# Fitting a helical minibinder to methylmalonyl-CoA epimerase

Prolines and leucines offer a binder nonpolar surface to cover, but charged side chains and exposed backbone groups need new partners when they lose their water. This site on bacterial methylmalonyl-CoA epimerase mixed both kinds of chemistry across its strands and loops, and a 72-residue minibinder had to accommodate them together.

The target sequence: MACSFPFAISPQEPCMIGRLNHVAIAVPDLDAATRMYRDTLGAQVSEPLPQPAHGVTVVFITLPNTKIELLHPLGEKSTIAGFLEKNPAGGIHHVCYEVEDILAARDQLKAQGLRVLGDGEPRLGAHDKPVLFLHPKDCYGTLVELEQA

The starting binder: GVDAANMSRPEYEDLMNQYVSRFSELERRRAEVKAAGGEGAEEEAEELERQMKQTEREAQKVAKEYYAAQRQ

A model of the two together, with the target as the first chain:
């Protein structure tokens, strides 16, 4: 008699984060960076899109499983201008993970001692979805965005 | 228009700063109207939102023309 190997019947705990929504890269020259992605790396790139509400002009690079956002400052008070002063060649500004429930994620992360930036509440992001940002000192130097799926 | 295609980088950035400032002013006023409430507040907030979207569309048109000229 062949014995069947028992299957694990425990459901996996739900993961708080799901897919990587995007990686945002601050760039000092949006046209030059776009040409590098389009012509050198062979990517599909969007037209530039000013986002006054978020202080950036963005170019989207759509990949099969995520997107890259090339960000250039828009307006005198753009939050990424300070990043570029410290990183004049540009660099990864933040990564964004999707979550199934942004309010539950906020509560769990705060209970674990992570700092949610701003007033600690989700805000509408550039994709018209609730988002929040975690303090980079709590994320090993990375600015982490969470976005409601 | 034609002016955006011939702008220098500083002129473009100054114009974009003006759009951002106008957008921010409209946003603050819309928040104030919504917080105060009262008769006509919803209609006024909707009008302010329309002006915010128009400001954004104007900025996007200027940016499209400016960056298209740089690709020459």
């Amino acid at each position: 008699m062949a014995c069947s190997f028992p299957f694990a019947i425990s459901p996996q705990e739900p993961c708080m984060i799901g897919r990587l929504n995007h990686v945002a890269i601050a760039v000092p020259d949006l046209d030059a960076a776009t040409r590098m992605y389009r012509d050198t790396l062979g990517a599909q790139v969007s037209e530039p899109l000013p986002q006054p509400a978020h202080g950036v002009t963005v170019v989207f690079i759509t990949l099969p499983n995520t997107k890259i956002e090339l960000l250039h400052p828009l307006g005198e008070k753009s939050t990424i201008a300070g990043f570029l002063e410290k990183n004049p060649a540009g660099g990864i500004h933040h990564v964004c993970y999707e979550v199934e429930d942004i309010l539950a994620a906020r509560d769990q992360l705060k209970a674990q001692g992570l700092r949610v930036l701003g007033d600690g509440e989700p805000r509408l992001g550039a994709h018209d979805k609730p988002v929040l940002f975690l303090h980079p000192k709590d994320c090993y130097g990375t600015l982490v965005e969470l976005e409601q799926a | 228009g034609v002016d955006a295609a011939n702008m220098s980088r500083p002129e473009y950035e100054d114009l974009m700063n003006q759009y951002v400032s106008r957008f921010s002013e409209l946003e603050r006023r819309r928040a104030e109207v919504k917080a105060a409430g009262g008769e006509g507040a919803e209609e006024e907030a909707e009008e302010l939102e329309r002006q915010m979207k128009q400001t954004e569309r104007e900025a996007q048109k200027v940016a499209k023309e400016y960056y298209a000229a740089q690709r020459q």

All structures and binding effects described here came from computation, with no laboratory measurement.

On the binder's first helix, Met16 lay against target Leu74, Asn17 hydrogen-bonded to target Glu76, Val20 met target Pro52, Leu74 and Gly75, and Phe23 covered target Pro52 and Ala53. On its second helix, Glu56, Gln60, Ala63 and Tyr67 followed the target's stretch from Pro48 to Pro52.

A script chose the substitutions, all in the binder. Each variant was built from and compared with the incumbent, the best design up to that point.

## R9N

The first variant examined R9N, and predicted binding was essentially unaffected. Arg9, on the first helix, had only grazed target His72, and asparagine made no lasting contact. Elsewhere, binder Arg71 gained a salt bridge with target Asp31, but the starting design remained the incumbent.

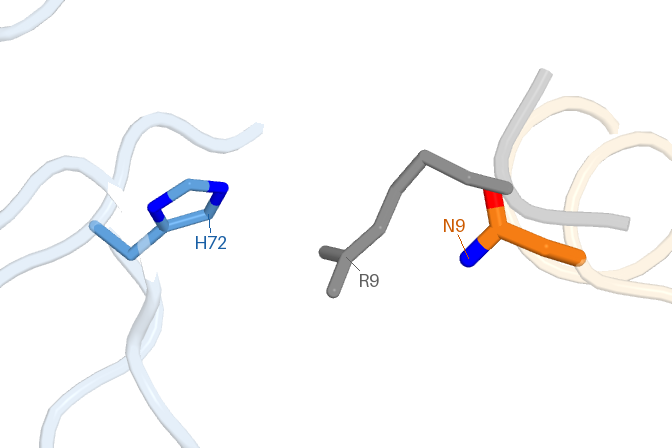
R9N beside target His72, with the old side chain in gray, the new one in orange and the target in blue. In every panel, a dashed line is a polar contact in that particular model; the text follows the consensus of the predictions, so the two can differ.

## E56F and A63Q

E56F with A63Q appeared highly detrimental to predicted binding. Binder Glu56 and Ala63 had rested against target Pro52 and Pro50, respectively, and the variant could not be placed reliably on the target. Larger side chains may have crowded these rigid prolines, though the pair did not reveal which mattered more.

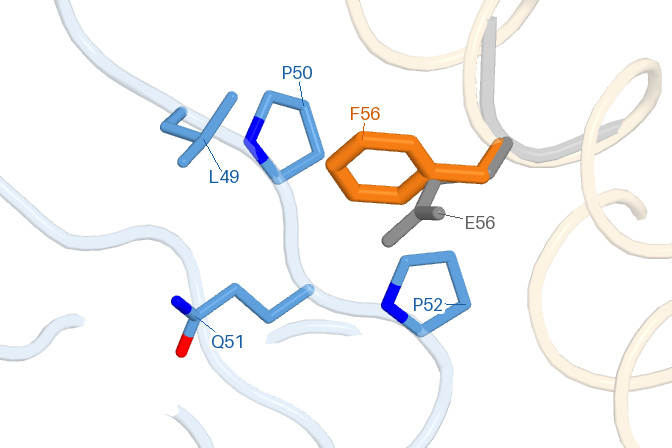
E56F laid onto the earlier design's pose, near target Leu49, Pro50, Gln51 and Pro52.

## E56L and Y67I

The binder bearing E56L and Y67I was predicted to stick less well than the incumbent. Glu56 had met target Pro52 and Tyr67 target Pro48, but no dependable arrangement emerged afterward. Aromatic rings often sit well against proline, so losing the tyrosine was one plausible cost.

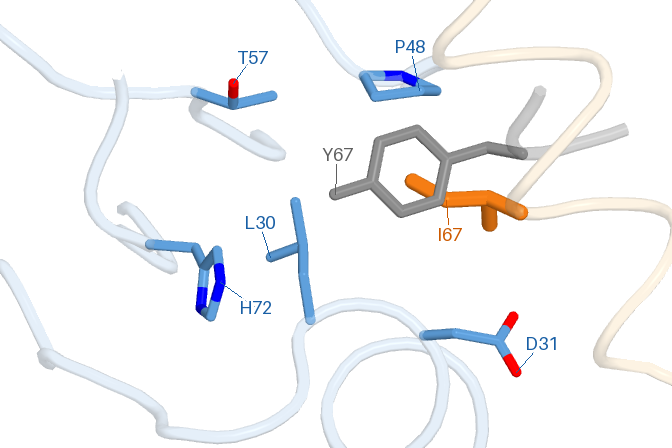
Y67I with nearby target residues, including Asp31, Pro48 and His72.

## Y12F, N17F and A63V

Modelled engagement of the target waned sharply with Y12F, N17F and A63V, leaving the binding geometry uncertain. Binder Tyr12 had made no steady contact. Phenylalanine could not reproduce Asn17's hydrogen bonding to target Glu76, and valine added bulk where Ala63 had met target Pro50. Either change could have contributed.

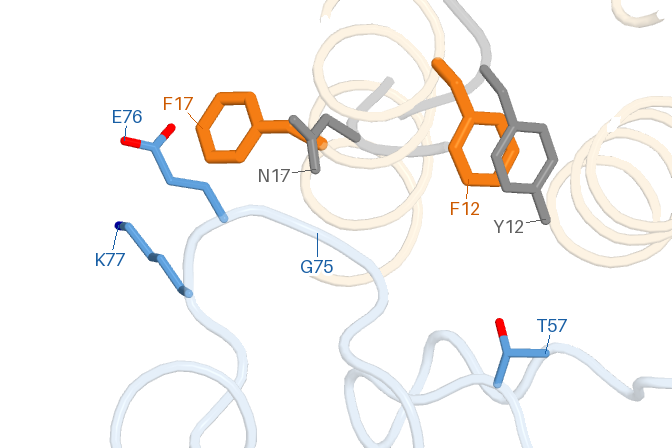
N17F and Y12F with target Thr57, Gly75, Glu76 and Lys77.

## M16V, Q60Y and Y67I

With M16V, Q60Y and Y67I, expected affinity sank far below the incumbent's. Met16 had touched target Leu74, Tyr67 had covered target Pro48, and Gln60 had lain along target Leu49 and Pro50, hydrogen-bonding to the proline's backbone. With both helices altered and no trustworthy placement, the loss could not be apportioned.

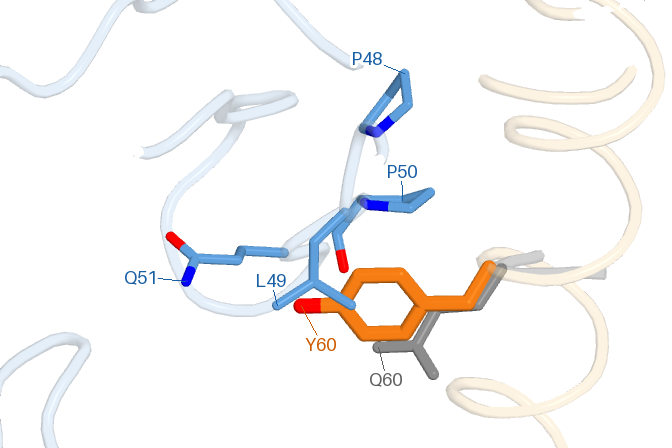
Q60Y laid onto the earlier design's pose, beside target Pro48, Leu49, Pro50 and Gln51.

## Q60E

Here Q60E was examined alone, and computed binding was about the same. Glutamate kept glutamine's packing against target Leu49 and Pro50 but lost the hydrogen bond to the Pro50 backbone, having no side-chain donor. Similar shape apparently sufficed in this setting. The incumbent kept Gln60.

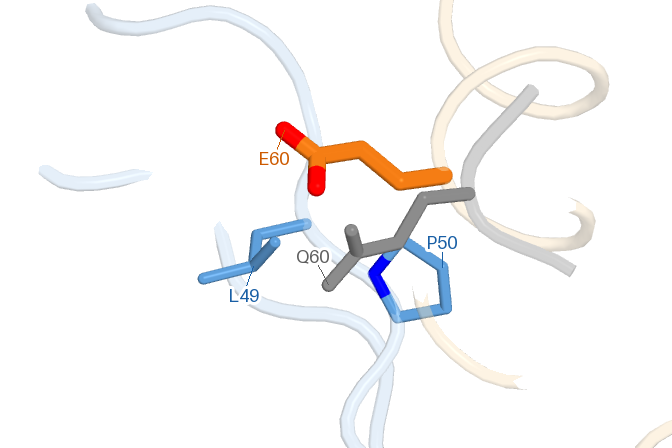
Q60E against target Leu49 and Pro50.

## V20N and E56H

V20N with E56H appeared detrimental to modelled binding. Binder Val20 had sat among target Pro52, Leu74 and Gly75, with binder Glu56 also touching that proline. The variant found no convincing fit. A polar amide may have been ill suited to valine's largely nonpolar surroundings, although the histidine could also have contributed.

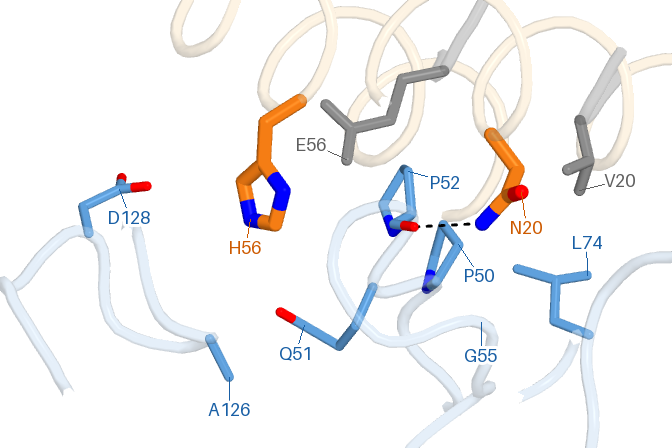
V20N and E56H among target residues including Pro52, Gly55, Leu74 and Asp128.

## R9K, Y12F and R71K

The binder bearing R9K, Y12F and R71K was predicted to hold on about as well as the incumbent. Neither Lys9 nor Phe12 made steady contact. Binder Arg71 had been near the like charge of target Arg38, whereas Lys71 formed a salt bridge with target Glu47. That more agreeable pairing brought no net gain, and none of these substitutions was kept.

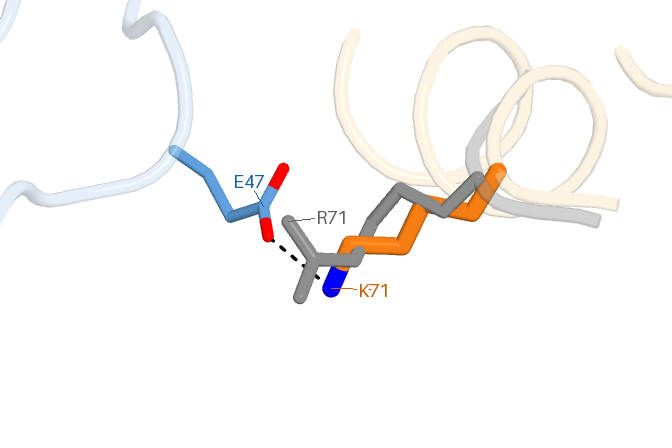
R71K near target Glu47, with the old binder laid onto the new pose.

## M16A, N17S and F23Q

Predicted engagement weakened with M16A, N17S and F23Q, and the binder's position became uncertain. Met16 had reached target Leu74, Asn17 target Glu76, and Phe23 target Pro52 and Ala53. Shortening the first two and making the third polar plausibly stripped useful surface from the first helix.

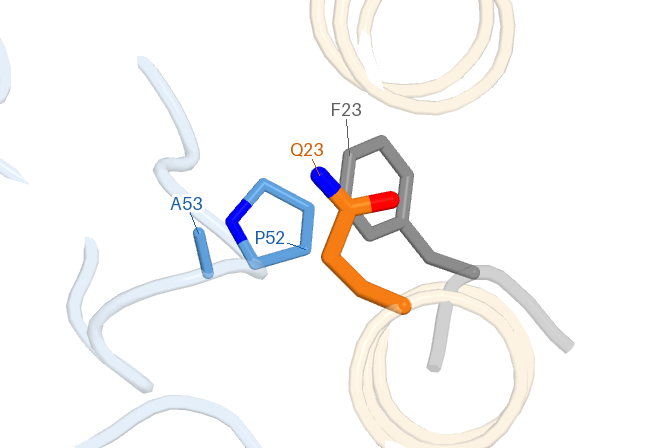
F23Q beside target Pro52 and Ala53.

## E56F

The E56F variant's expected affinity fell below the incumbent's. Glutamate's contact with target Pro52 gave way to an unresolved interface, suggesting that a bulky ring did not suit this position. The loss had been larger when A63Q came along, hinting that glutamine at binder position 63 carried its own cost.

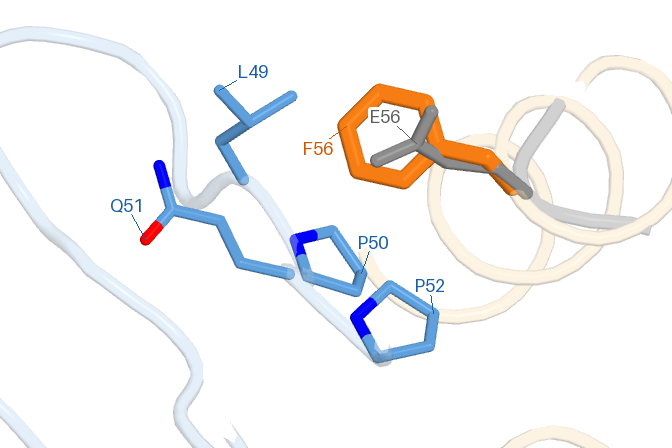
E56F alone, laid onto the earlier design's pose near target Leu49 through Pro52.

## N17T, Q60L and Q70N

This variant combined N17T, Q60L and Q70N, and predicted binding was diminished. Asn17 and Gln60 had hydrogen-bonded to the target backbone at Glu76 and Pro50, while Gln70 had only brushed target Asp31. Threonine's shorter reach or leucine's lack of a polar group might have mattered, but there was no reliable complex to inspect.

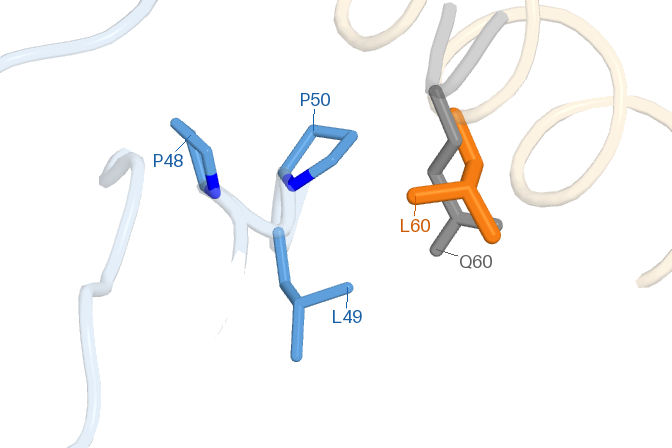
Q60L beside target Pro48, Leu49 and Pro50.

## F23L, A59R and Q70I

Together, F23L, A59R and Q70I appeared severely detrimental to computed binding. Phe23 had covered target Pro52 and Ala53, while Ala59 and Gln70 had lightly touched target Pro50 and Asp31. No clear binding mode survived. Losing the ring and crowding a long, charged arginine into alanine's space were both possible causes.

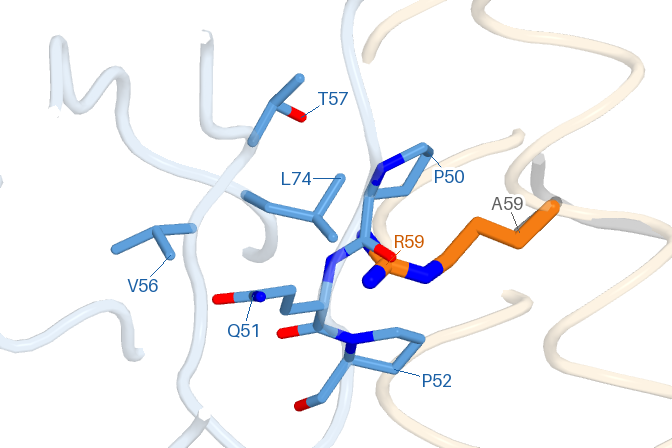
A59R laid onto the earlier design's pose, among target residues including Pro50, Pro52 and Leu74.

## K53R and E56Q

The binder bearing K53R and E56Q was predicted to stick better than the incumbent. Lys53 had made no steady contact, whereas Arg53 just reached target Leu124. Gln56 preserved the contact with target Pro52 while shedding a negative charge, which may have made it easier to bury. Neither substitution could be credited alone, and both passed into the new incumbent.

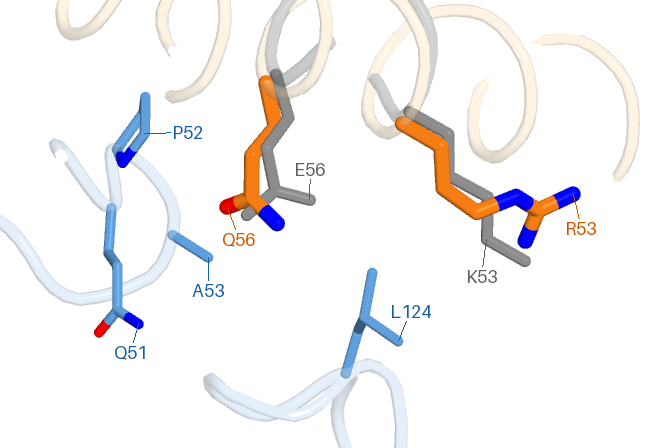
E56Q and K53R near target Gln51, Pro52, Ala53 and Leu124, with the old binder laid onto the new pose.

## E27S, R53E and Q60H

Modelled engagement waned with E27S, R53E and Q60H. Ser27 lost Glu27's salt bridge with target Arg123, and Glu53 lost the light contact with target Leu124. His60 stayed against target Leu49 and Pro50 but hydrogen-bonded to target Glu47 instead of the Pro50 backbone. Binder Ala59 also settled against that proline, yet the new contacts apparently did not offset the losses.

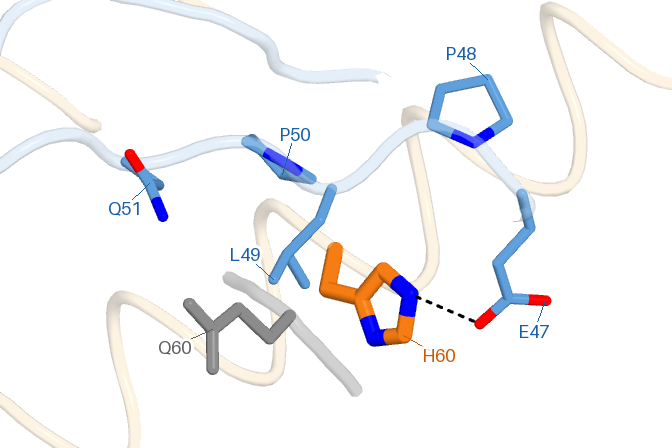
Q60H beside the target stretch from Glu47 to Gln51.

## A63G

The A63G variant's expected affinity rose far above the incumbent's, and it took over that role. Alanine had pressed against target Pro50, which glycine only skimmed. Meanwhile, binder Asn17 gained packing against target Gly75 and Glu76 and a hydrogen bond to the Glu76 backbone.

Glycine usually costs a helix some stability, but removing a methyl group here may have let the whole binder seat more comfortably. That reading also fitted the poor showing of the variants containing A63Q and A63V.

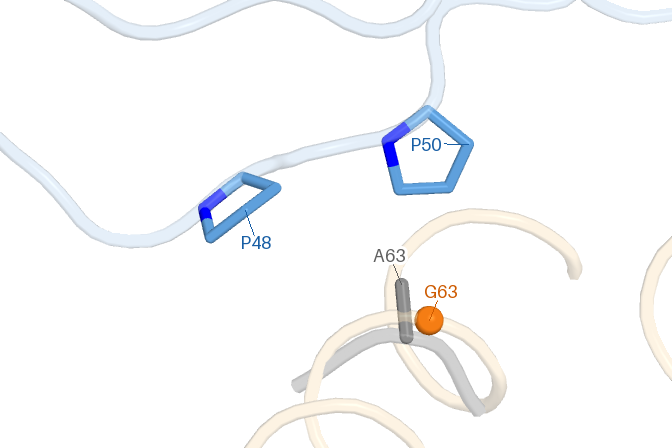
A63G beside target Pro48 and Pro50.

## R53E and A59M

Here R53E and A59M were examined together, and they reduced predicted binding. In the incumbent, Arg53 now lay against target Leu124 and Asp128 and hydrogen-bonded to the latter's backbone. Glu53 kept none of this. Met59 reached target Pro50, Pro52 and Leu74, where alanine had met only Pro52, but the binder shifted.

Binder Val20 traded target Pro52 and Gly55 for Gly75, and binder Phe23 left target Leu124. A new salt bridge from Arg9 to target Asp29 and a hydrogen bond from Gln56 to the target's Pro50 backbone did not compensate.

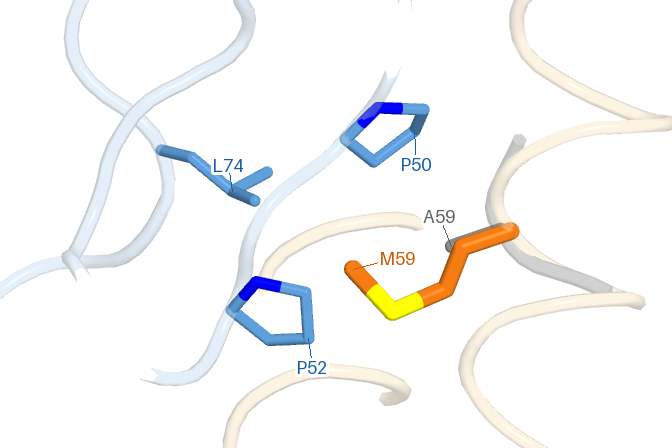
A59M near target Pro50, Pro52 and Leu74, with the old binder laid onto the new pose.

## R53E

On its own, R53E appeared detrimental to modelled binding. Arginine's contacts with target Leu124 and Asp128 vanished again. Binder Asn17 lost its packing against target Gly75 and Glu76, while binder Val20 exchanged target Gly55 for Gly75. Glutamate was shorter than arginine and probably repelled by target Asp128, which could help explain why every variant containing R53E fell back.

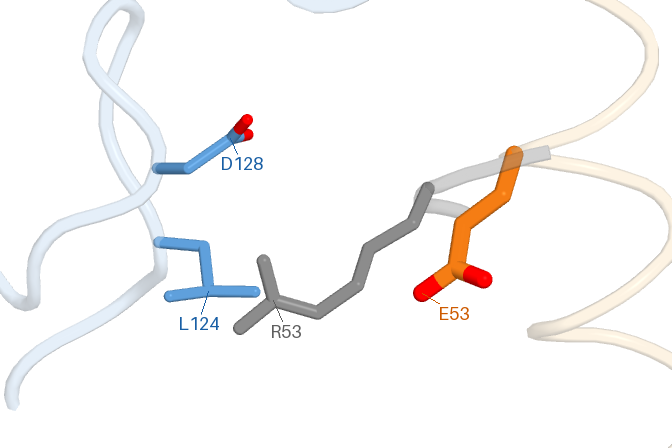
R53E beside target Leu124 and Asp128.

## S21N, E43A and V62I

The binder bearing S21N, E43A and V62I was predicted to hold the target better and became the incumbent. None of the original residues had made steady contact. Afterward, Asn21 only grazed target Lys77, and binder Ala43 and Ile62 still had no lasting partner on the target. The contacts did not explain this gain.

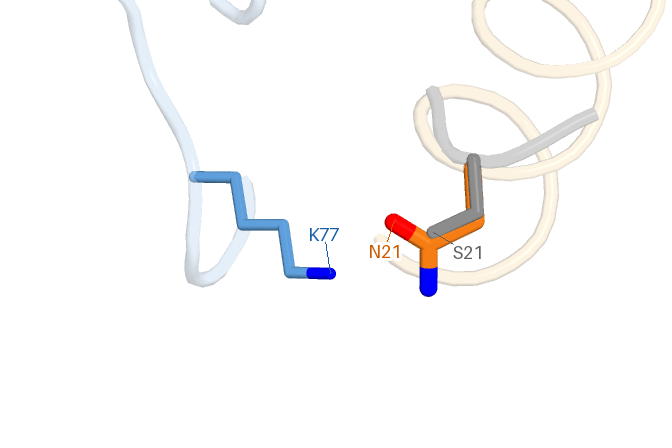
S21N near target Lys77.

## F23Y and Q60E

Computed engagement dropped steeply with F23Y and Q60E. Tyr23 kept target Pro52 and Ala53 but lost Leu124. Glu60 stayed against target Leu49 and hydrogen-bonded to target Gln51, giving up both packing and backbone bonding at Pro50. Binder Met52 also left target Leu124, and binder Arg53 and Gln56 lost their hydrogen bonds to target Asp128.

The earlier tolerance of Q60E cast suspicion on tyrosine's added hydroxyl. However, the incumbent had changed since then, so neither substitution could be blamed alone.

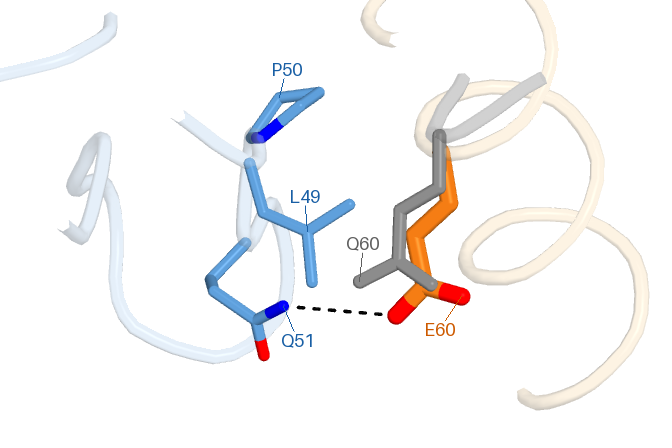
Q60E beside target Leu49, Pro50 and Gln51.

## The final design

The best design carried S21N, E43A, K53R, E56Q, V62I and A63G. It was predicted to bind far better than the starting design, and its interface was modelled with confidence.

The final sequence: GVDAANMSRPEYEDLMNQYVNRFSELERRRAEVKAAGGEGAEAEAEELERQMRQTQREAQKIGKEYYAAQRQ

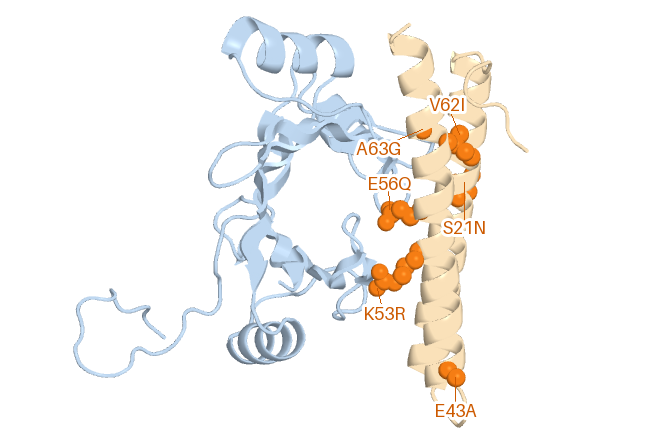
The final complex, with the target in pale blue, the binder in pale orange and side chains that differ from the start as orange spheres.

## What this target wants from a binder

The predictions favored nonpolar cover for the target's prolines and leucines. Binder Met16 and Val20 shared target Leu74, Phe23 spanned target Pro52, Ala53 and Leu124, and Tyr67 covered target Pro48. Variants altering these binder residues all fared worse, though each carried other substitutions too.

They also favored amides able to reach the target's backbone: Asn17 for target Glu76, Gln56 for target Ala53 and Ala126, and Gln60 for target Pro50, although that last bond was dispensable in the starting design. Complementary charges surrounded these contacts. Binder Arg53 and Arg57 engaged target Asp128, Glu27 paired with target Arg123, and Arg71 paired with target Glu47.

The clearest things to avoid were a negative charge at binder position 53 and phenylalanine at 56, with weaker evidence against larger residues at 59 and 63. At position 63, facing target Pro50, the predictions strongly favored leaving room with glycine.